# Tuning a minibinder against a Phreatobacter cupredoxin-like protein

The target is a putative cupredoxin-like copper-binding protein from Phreatobacter.

Target sequence: MLKTLRMALVATAALLSTATLAHGPDAAGEAGNRAQVNKTIEIRMVEQNGRMLFQPPEITISRGDTVLFIVRNAGELEHEMVIDTLEGNQRHKLQMQANPDMEHADPNAVRVESKKNGEIIWKFTHSGVFEYACLIPGHYEAGMHGRINVR

Starting binder: MTARERAERAAEILEEAVRWRVRRTHRRLDALAPDSLSPEELRRKRRRVERLGRRFRRISRILVDLPGDLGERLIRLLFMPVERAFARVPAE

Predicted starting complex, target first:
Amino acid sequence: MLKTLRMALVATAALLSTATLAHGPDAAGEAGNRAQVNKTIEIRMVEQNGRMLFQPPEITISRGDTVLFIVRNAGELEHEMVIDTLEGNQRHKLQMQANPDMEHADPNAVRVESKKNGEIIWKFTHSGVFEYACLIPGHYEAGMHGRINVR
Amino acid sequence: MTARERAERAAEILEEAVRWRVRRTHRRLDALAPDSLSPEELRRKRRRVERLGRRFRRISRILVDLPGDLGERLIRLLFMPVERAFARVPAE
């Protein structure tokens, strides 16, 4: 009886974990080991003509690559780069809206002050389409997202 | 979606960003005040934060009523001005 109740609770937790399974880092890959880096990509954060942008706006990665992202903030504003699925980043955006002091301690993200640099080391374990985005409220809507094609 | 509905959605997003900046800017002022701001300076800066929030909300409401895609386009251009305006309050 007690074991069957625990199995039912696990099944209920699995339904709650549906949102967790849609959660980005596992779908987009995992934290990378610096010793295994085989690709280095520079991503610039820029502000121009009323927009906030990443450059390049699109990149292509091979499945299995461990990428060192060098993130350079050329803008006047603090920005972030979060690597996730589109759905995972939309969920993070809602979390950011609810908590103005939210820290990004996870390895898929970096917050970069004006005129500073940051790093992400990420291993892309699944093919598909993912994104890098700034989820500070309003920044995504001002244009601050880029596409990742993993083939 | 209609043009008006797109403008209303953009305004909703902008107003949430403004509310977020109001809260965050007050917290930045809290962090500065013990060492850098007199009580009167702090009160003045807090009033400015609240006025900025009201001004951007008012602008957003005016822009929603513009014809065609103009409302949405202009509201989307406000994200940078919002950021810059609130960033100046602690510094100035």
């Amino acid at each position: 009886m007690l074991k069957t109740l625990r199995m039912a609770l696990v099944a209920t937790a699995a339904l709650l974990s549906t949102a967790t399974l849609a959660h980005g880092p596992d779908a987009a890959g995992e934290a990378g080991n610096r010793a295994q880096v085989n690709k280095t990509i520079e991503i610039r954060m820029v502000e121009q003509n009323g927009r906030m942008l990443f450059q390049p706006p699109e990149i292509t990665i091979s499945r299995g690559d461990t990428v060192l992202f060098i993130v350079r903030n050329a803008g006047e504003l603090e920005h972030e780069m979060v690597i996730d699925t589109l759905e995972g980043n939309q969920r993070h955006k809602l979390q950011m809206q609810a908590n103005p002091d939210m820290e990004h301690a996870d390895p898929n993200a970096v917050r970069v002050e004006s005129k500073k640099n940051g790093e992400i080391i990420w291993k892309f374990t699944h093919s598909g389409v993912f994104e890098y985005a700034c989820l500070i409220p309003g920044h995504y809507e001002a244009g601050m997202h880029g596409r990742i094609n993993v083939r | 979606m209609t043009a008006r509905e797109r403008a209303e959605r953009a305004a909703e997003i902008l107003e949430e960003a403004v509310r977020w900046r109001v809260r965050r800017t007050h917290r930045r002022l809290d962090a500065l005040a013990p060492d850098s701001l007199s009580p009167e300076e702090l009160r003045r800066k807090r009033r400015r934060v609240e006025r900025l929030g009201r001004r951007f909300r008012r602008i957003s409401r005016i822009l929603v009523d513009l014809p065609g895609d103009l409302g949405e386009r202009l509201i989307r251009l406000l994200f940078m001005p919002v950021e810059r305006a609130f960033a100046r309050v602690p510094a100035e």

Nothing here is measured: the structures are computed, and each outcome comes from comparing predicted interfaces.

## Contacts along helices 3 and 1

The first trial is M80T+E83R, on the binder's third helix. Met80 lies against target Glu47, Gly50, Met52 and Leu77, while Glu83 touches target Leu77 and hydrogen-bonds to target His139. Predicted affinity falls sharply, so the starting design remains the incumbent, the best so far. The variant has no reliable modelled placement, leaving no contacts to interpret.

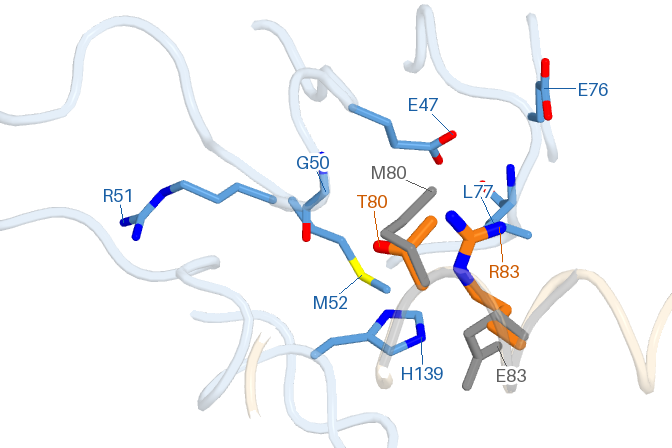
M80T+E83R laid onto the earlier pose near target Met52, Leu77 and His139, with old side chains gray, new ones orange and target residues blue. Here and below, any dashes link polar atoms that lie close in one sampled model; the discussion ignores those that don't recur across predictions.

Trial 2 replaces the same residues with M80P+E83L, and underperforms in silico. Pro80 reaches only target Gly50 and Met52, and Leu83 keeps target Leu77 but cannot bond to His139. Although binder Arg84 gains contacts, the missing hydrogen bond or proline's strain on a helix may outweigh them.

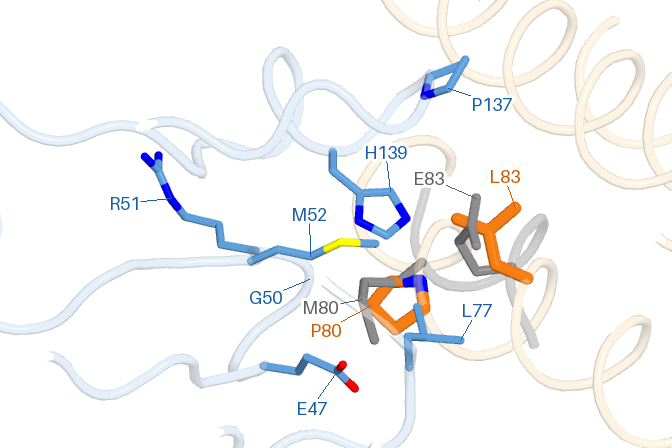
M80P+E83L beside target Gly50, Met52, Leu77 and His139.

On helix 1, trial 3 tests E16Y+R21Y. Glu16 rests against target Gln97, and Arg21 only grazes target Ile136 and His139. The result is a predicted loss. Tyr21 stays peripheral, while Tyr16 hydrogen-bonds to the target backbone at Met96 and Gln97. Binder Trp20 and Arg23 lose their bonds to those same residues, suggesting that the tyrosine displaces useful interactions.

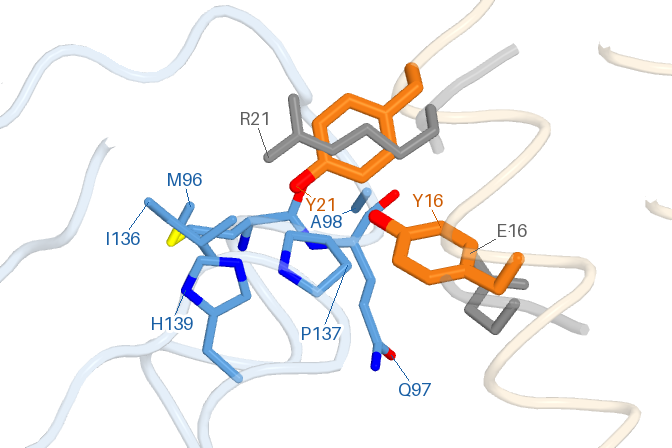
E16Y+R21Y with target Met96, Gln97, Ile136 and Pro137.

Trial 4 makes M80P alone, removing the methionine that spans target Glu47, Gly50, Met52 and Leu77. It is predicted to destabilize the complex. Pro80 touches only target Leu77; its short reach and missing backbone NH probably make it a poor fit for this helix.

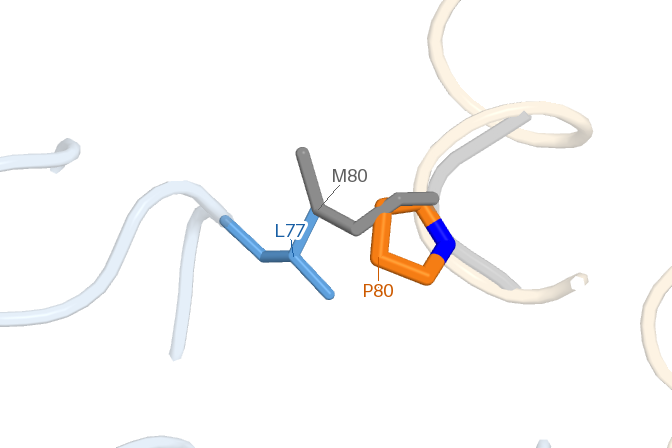
M80P next to target Leu77, with the old binder laid onto the new pose.

Trial 5 is R27Y+E83T+R84H. Arg27 and Arg84 form salt bridges to target Asp101 and Glu76 respectively, and Glu83 bonds to target His139. Predicted affinity falls. Thr83 keeps the hydrogen bond, and Tyr27 and His84 still touch their acidic partners, but without salt bridges. Lost charge pairing is a plausible cause, though no mutation is isolated.

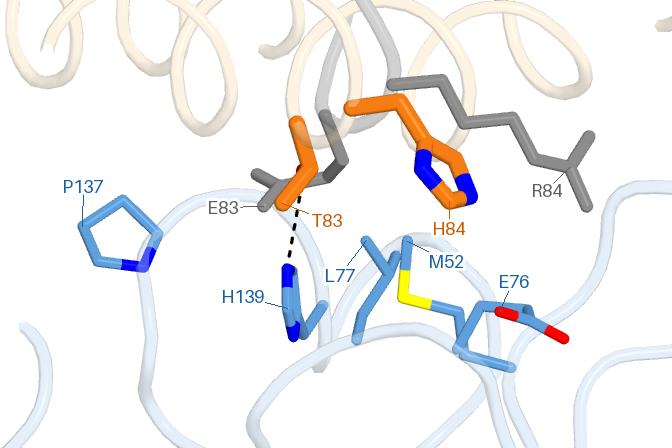
E83T+R84H near target Glu76, Leu77 and His139.

In trial 6, F79Y+E83I+R84Y changes Glu83 and Arg84 again, along with Phe79, which sits against target Gly138 and Ala142. The predicted loss is large. No dependable bound arrangement emerges, so contacts cannot explain it.

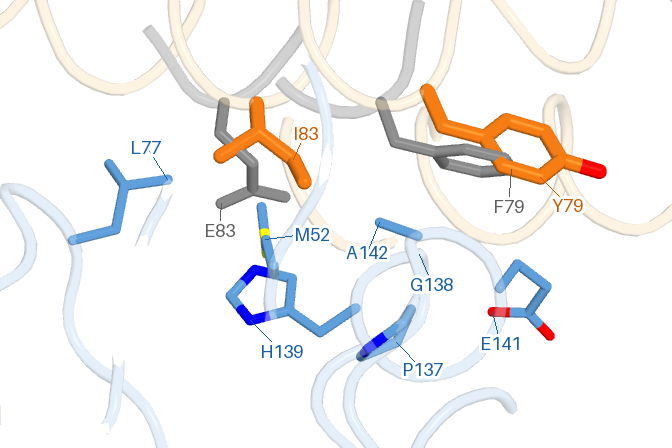
F79Y+E83I with target Leu77, Gly138, His139 and Ala142.

## The near end of helix 3 and its neighbours

Trial 7 is R76F, at an arginine that just brushes target Glu141. Predicted affinity rises sharply, and the variant becomes the incumbent. Phe76 settles against target Gly50, Arg51, Glu141 and Ala142, and binder Phe79 picks up target Met52, although Met80 gives up some contacts. A flat ring probably covers the small glycine and alanine, and the carbon stems of their charged neighbours, better than a flexible arginine can.

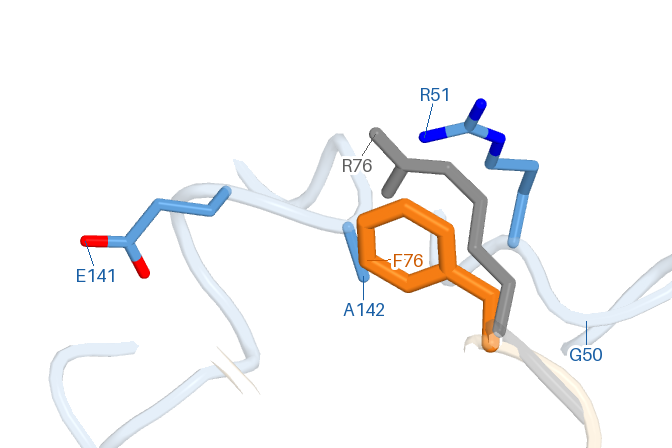
R76F among target Gly50, Arg51, Glu141 and Ala142, with the old binder laid onto the new pose.

Trial 8 tests L77A+F79L+M80I. The binder's Leu77 touches target Asn49 and Gly50, Phe79 meets target Met52 and Gly138, and Met80 now lies on target Glu76 and Leu77. The trio outperforms the incumbent in silico and is carried forward. Ala77 nearly leaves the interface, Leu79 keeps the same partners, and Ile80 contacts target Glu47 and Leu77. Compact hydrophobic side chains may seat the helix better, but the credit belongs to the set.

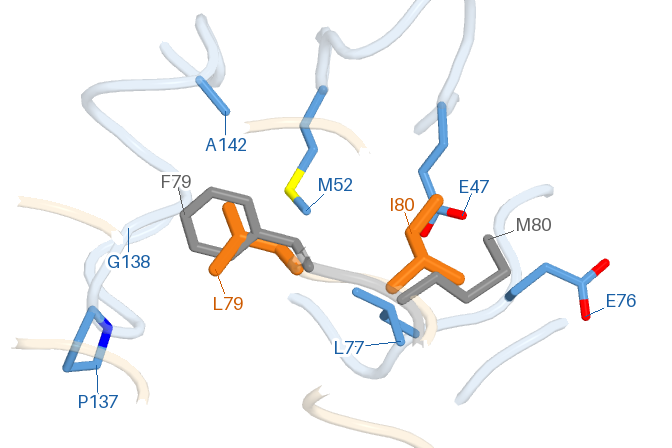
F79L+M80I against target Glu47, Met52, Leu77 and Gly138.

Trial 9, A17F+F76R, enlarges an alanine facing target Pro137 and removes the ring lying on target Arg51, Glu141 and Ala142. It is predicted to destabilize the complex greatly. Phe17 touches target Pro137 and His139, while Arg76 puts positive charge near target Arg51, which loses its salt bridge to binder Glu72. Both crowding and repulsion could contribute.

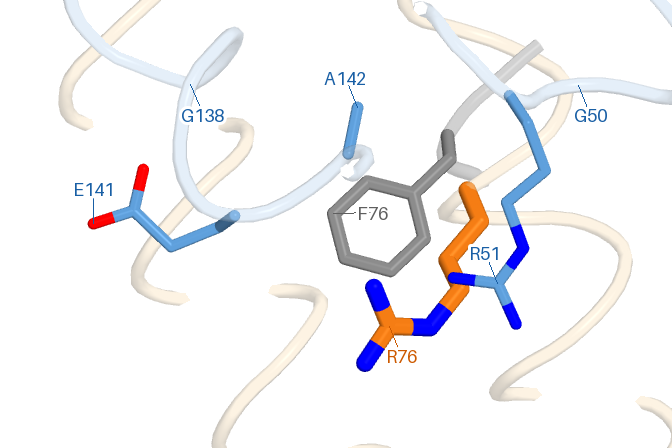
F76R near target Arg51, Glu141 and Ala142.

Next, trial 10 makes R21Y+E72A+L79F. Arg21 skims target Ile136, Glu72 pairs with target Arg51, and Leu79 contacts target Met52 and Gly138. Predicted affinity falls steeply. Tyr21 and Phe79 keep the same partners, but Ala72 makes no lasting contact and binder Phe76 also loses Arg51. Releasing that target arginine is a likely cost, though helix 1 sheds contacts with target Pro100 too.

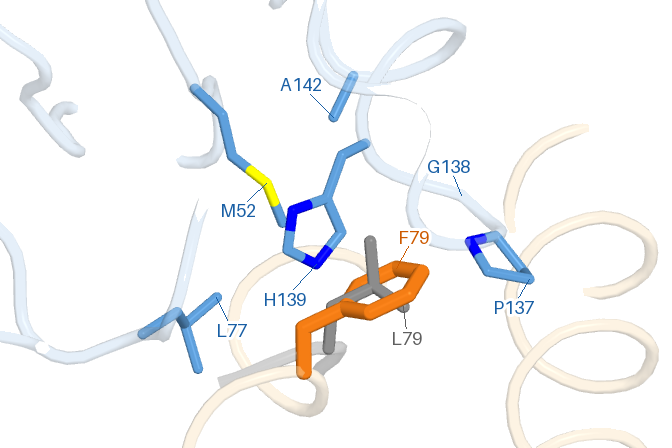
L79F beside target Met52 and Gly138.

## Around target Leu77, Pro137 and His139

Trial 11 is A17S+E83K, at the residues facing target Pro137 and His139 respectively. It underperforms by a wide margin in silico. Ser17 hardly reaches the proline, and Lys83 trades the histidine bond for a salt bridge to target Glu78. The new charge pair apparently cannot make up for what is lost.

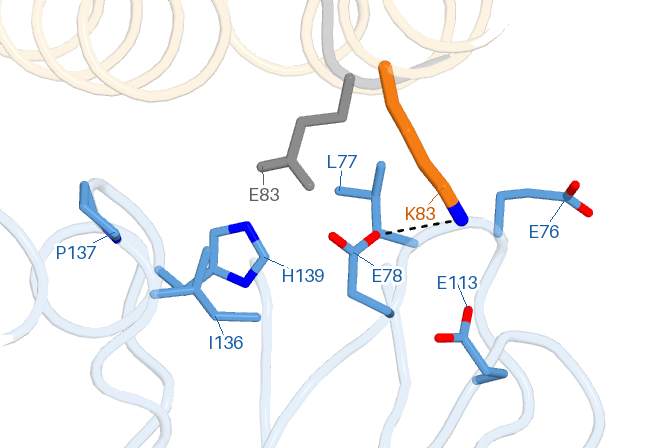
E83K with target Leu77, Glu78 and His139.

Trial 12 is L63R+R84L. Leu63 sits in a loop with no persistent target contact, and Arg84 by now only grazes target Glu76 and Leu77. The pair gives a predicted gain and becomes the incumbent. Leu84 rests on target Leu77, a natural hydrophobic match, while Arg63 stays unengaged. Elsewhere, binder Asp69 and Arg73 engage target Arg51 as Phe76 lets go of it, and Arg73 bonds to the backbone of target Asn49. Either the new packing or this rearrangement could be responsible.

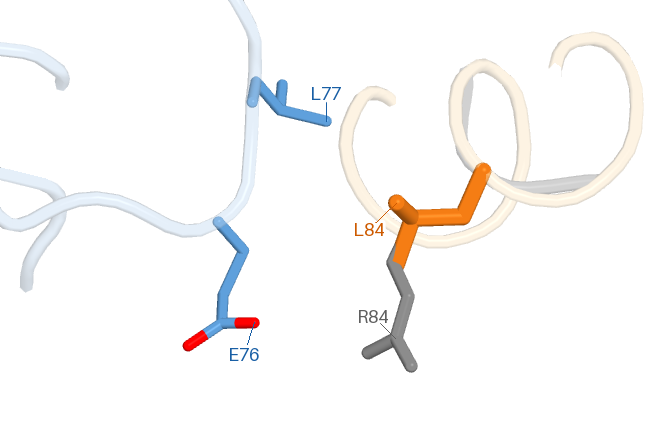
R84L beside target Glu76 and Leu77.

## Helix 1 and its partners on helix 3

Trial 13 combines R23W+R73T+L79I. Arg23 and Arg73 hydrogen-bond to the target backbone at Gln97 and Asn49 respectively, and Leu79 touches target Met52 and Gly138. A large predicted loss follows. Ile79 keeps its partners and Trp23 lies on target Pro100 and Asp101, but Thr73 disengages and the binder shifts. Binder Trp20 and Arg24 lose their backbone bonds as well. New salt bridges to target Glu78 and Glu113 seem a poor substitute for that network.

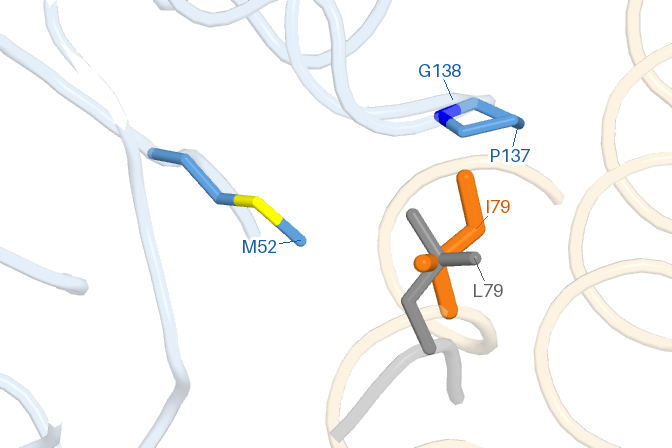
L79I near target Met52, Pro137 and Gly138.

Trial 14, R27F+E83Q+L84E, alters the salt bridge to target Asp101, the hydrogen bond to target His139 and a hydrophobic contact with target Leu77. Predicted affinity falls. Gln83 preserves the hydrogen bond, but Phe27 touches target Pro100 and Asp101 without charge pairing, and Glu84 sits near the like-charged target Glu76. Poorer electrostatics is a reasonable reading.

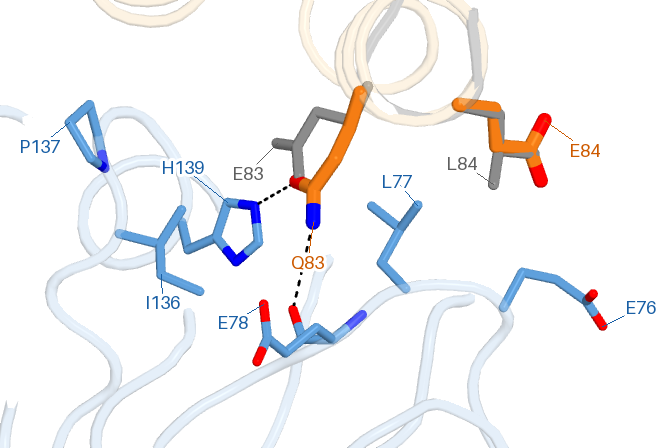
E83Q+L84E with target Glu76, Leu77, Glu78 and His139.

Trial 15 takes A17F alone, at the alanine against target Pro137. The mutation is predicted to destabilize the complex strongly. Phe17 still meets the proline, but binder Glu83 loses its packing against target His139. So small a change hardly explains the outcome; the ring may simply be too bulky for this spot.

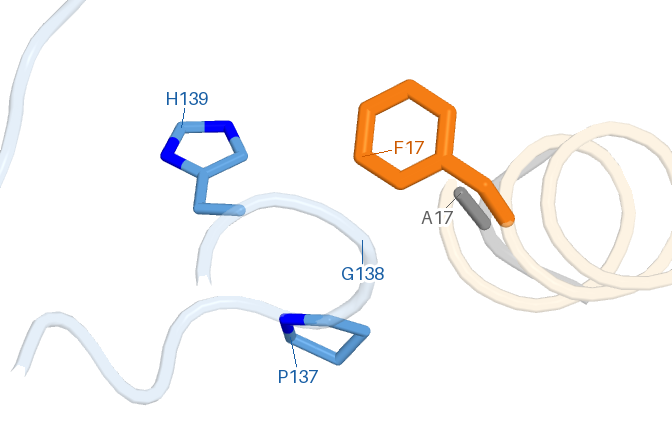
A17F facing target Pro137, Gly138 and His139.

Trial 16 is W20I+R24Y+R73T. Trp20 spreads over target Met96, Gln97, Pro100 and Pro137, and the three old residues bond to the target backbone at Met96, Pro100 and Asn49 respectively. The variant underperforms in silico. Ile20 keeps much of the packing, Tyr24 scarcely reaches target Pro100, and Thr73 bonds to target Arg51 instead. Losing the backbone bonds is the likely cost.

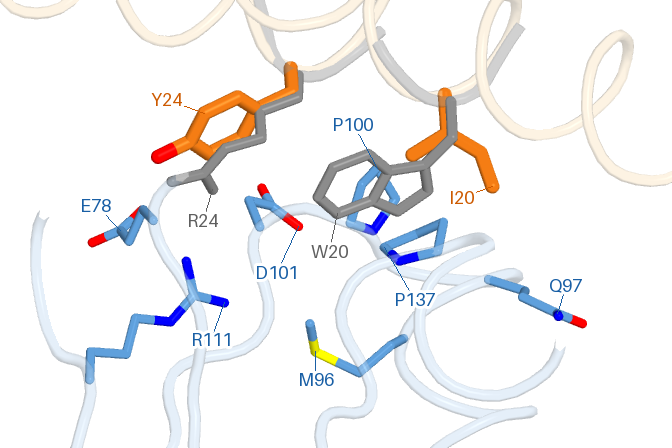
W20I+R24Y near target Met96, Gln97, Pro100 and Pro137.

## The whole interface

The best design comes from trial 12. It carries L63R+R76F+L77A+F79L+M80I+R84L, has a confidently modelled interface, and far outperforms the start in silico.

Final binder: MTARERAERAAEILEEAVRWRVRRTHRRLDALAPDSLSPEELRRKRRRVERLGRRFRRISRIRVDLPGDLGERLIFALLIPVELAFARVPAE

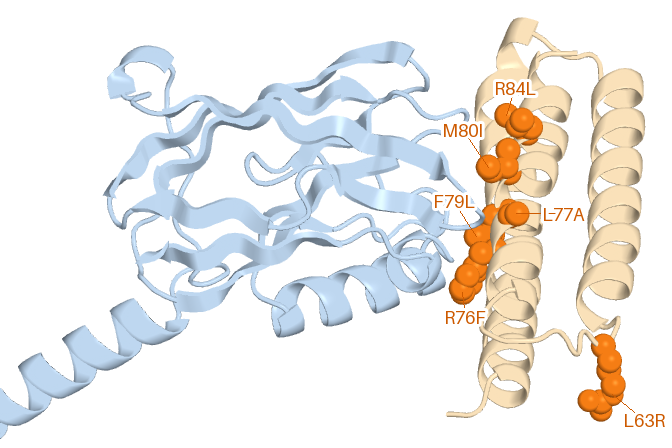
The final complex, with the target pale blue, the binder pale orange and side chains that differ from the start as orange spheres.

The predictions favor a hydrophobic stripe along helix 3. The clearest evidence is for Phe76, against target Glu141 and Ala142. Leu79, Ile80 and Leu84 extend the stripe across target Met52, Gly138 and Leu77, though each arrives with other mutations. Polar residues flank it: Asp69, Glu72 and Arg73 gather around target Arg51, and Glu83 bonds to target His139. Every variant replacing Glu83 is a predicted loss, but none changes it alone.

On helix 1, the predictions favor a small Ala17 against target Pro137, hydrogen-bond donors Trp20, Arg23 and Arg24 along the target backbone from Met96 to Pro100, and a positive Arg27 beside target Asp101. They argue against a bulky ring at binder position 17 and proline at 80 and, more tentatively, against like charges near target Arg51 or Glu76 and new contacts that come at the expense of existing backbone hydrogen bonds.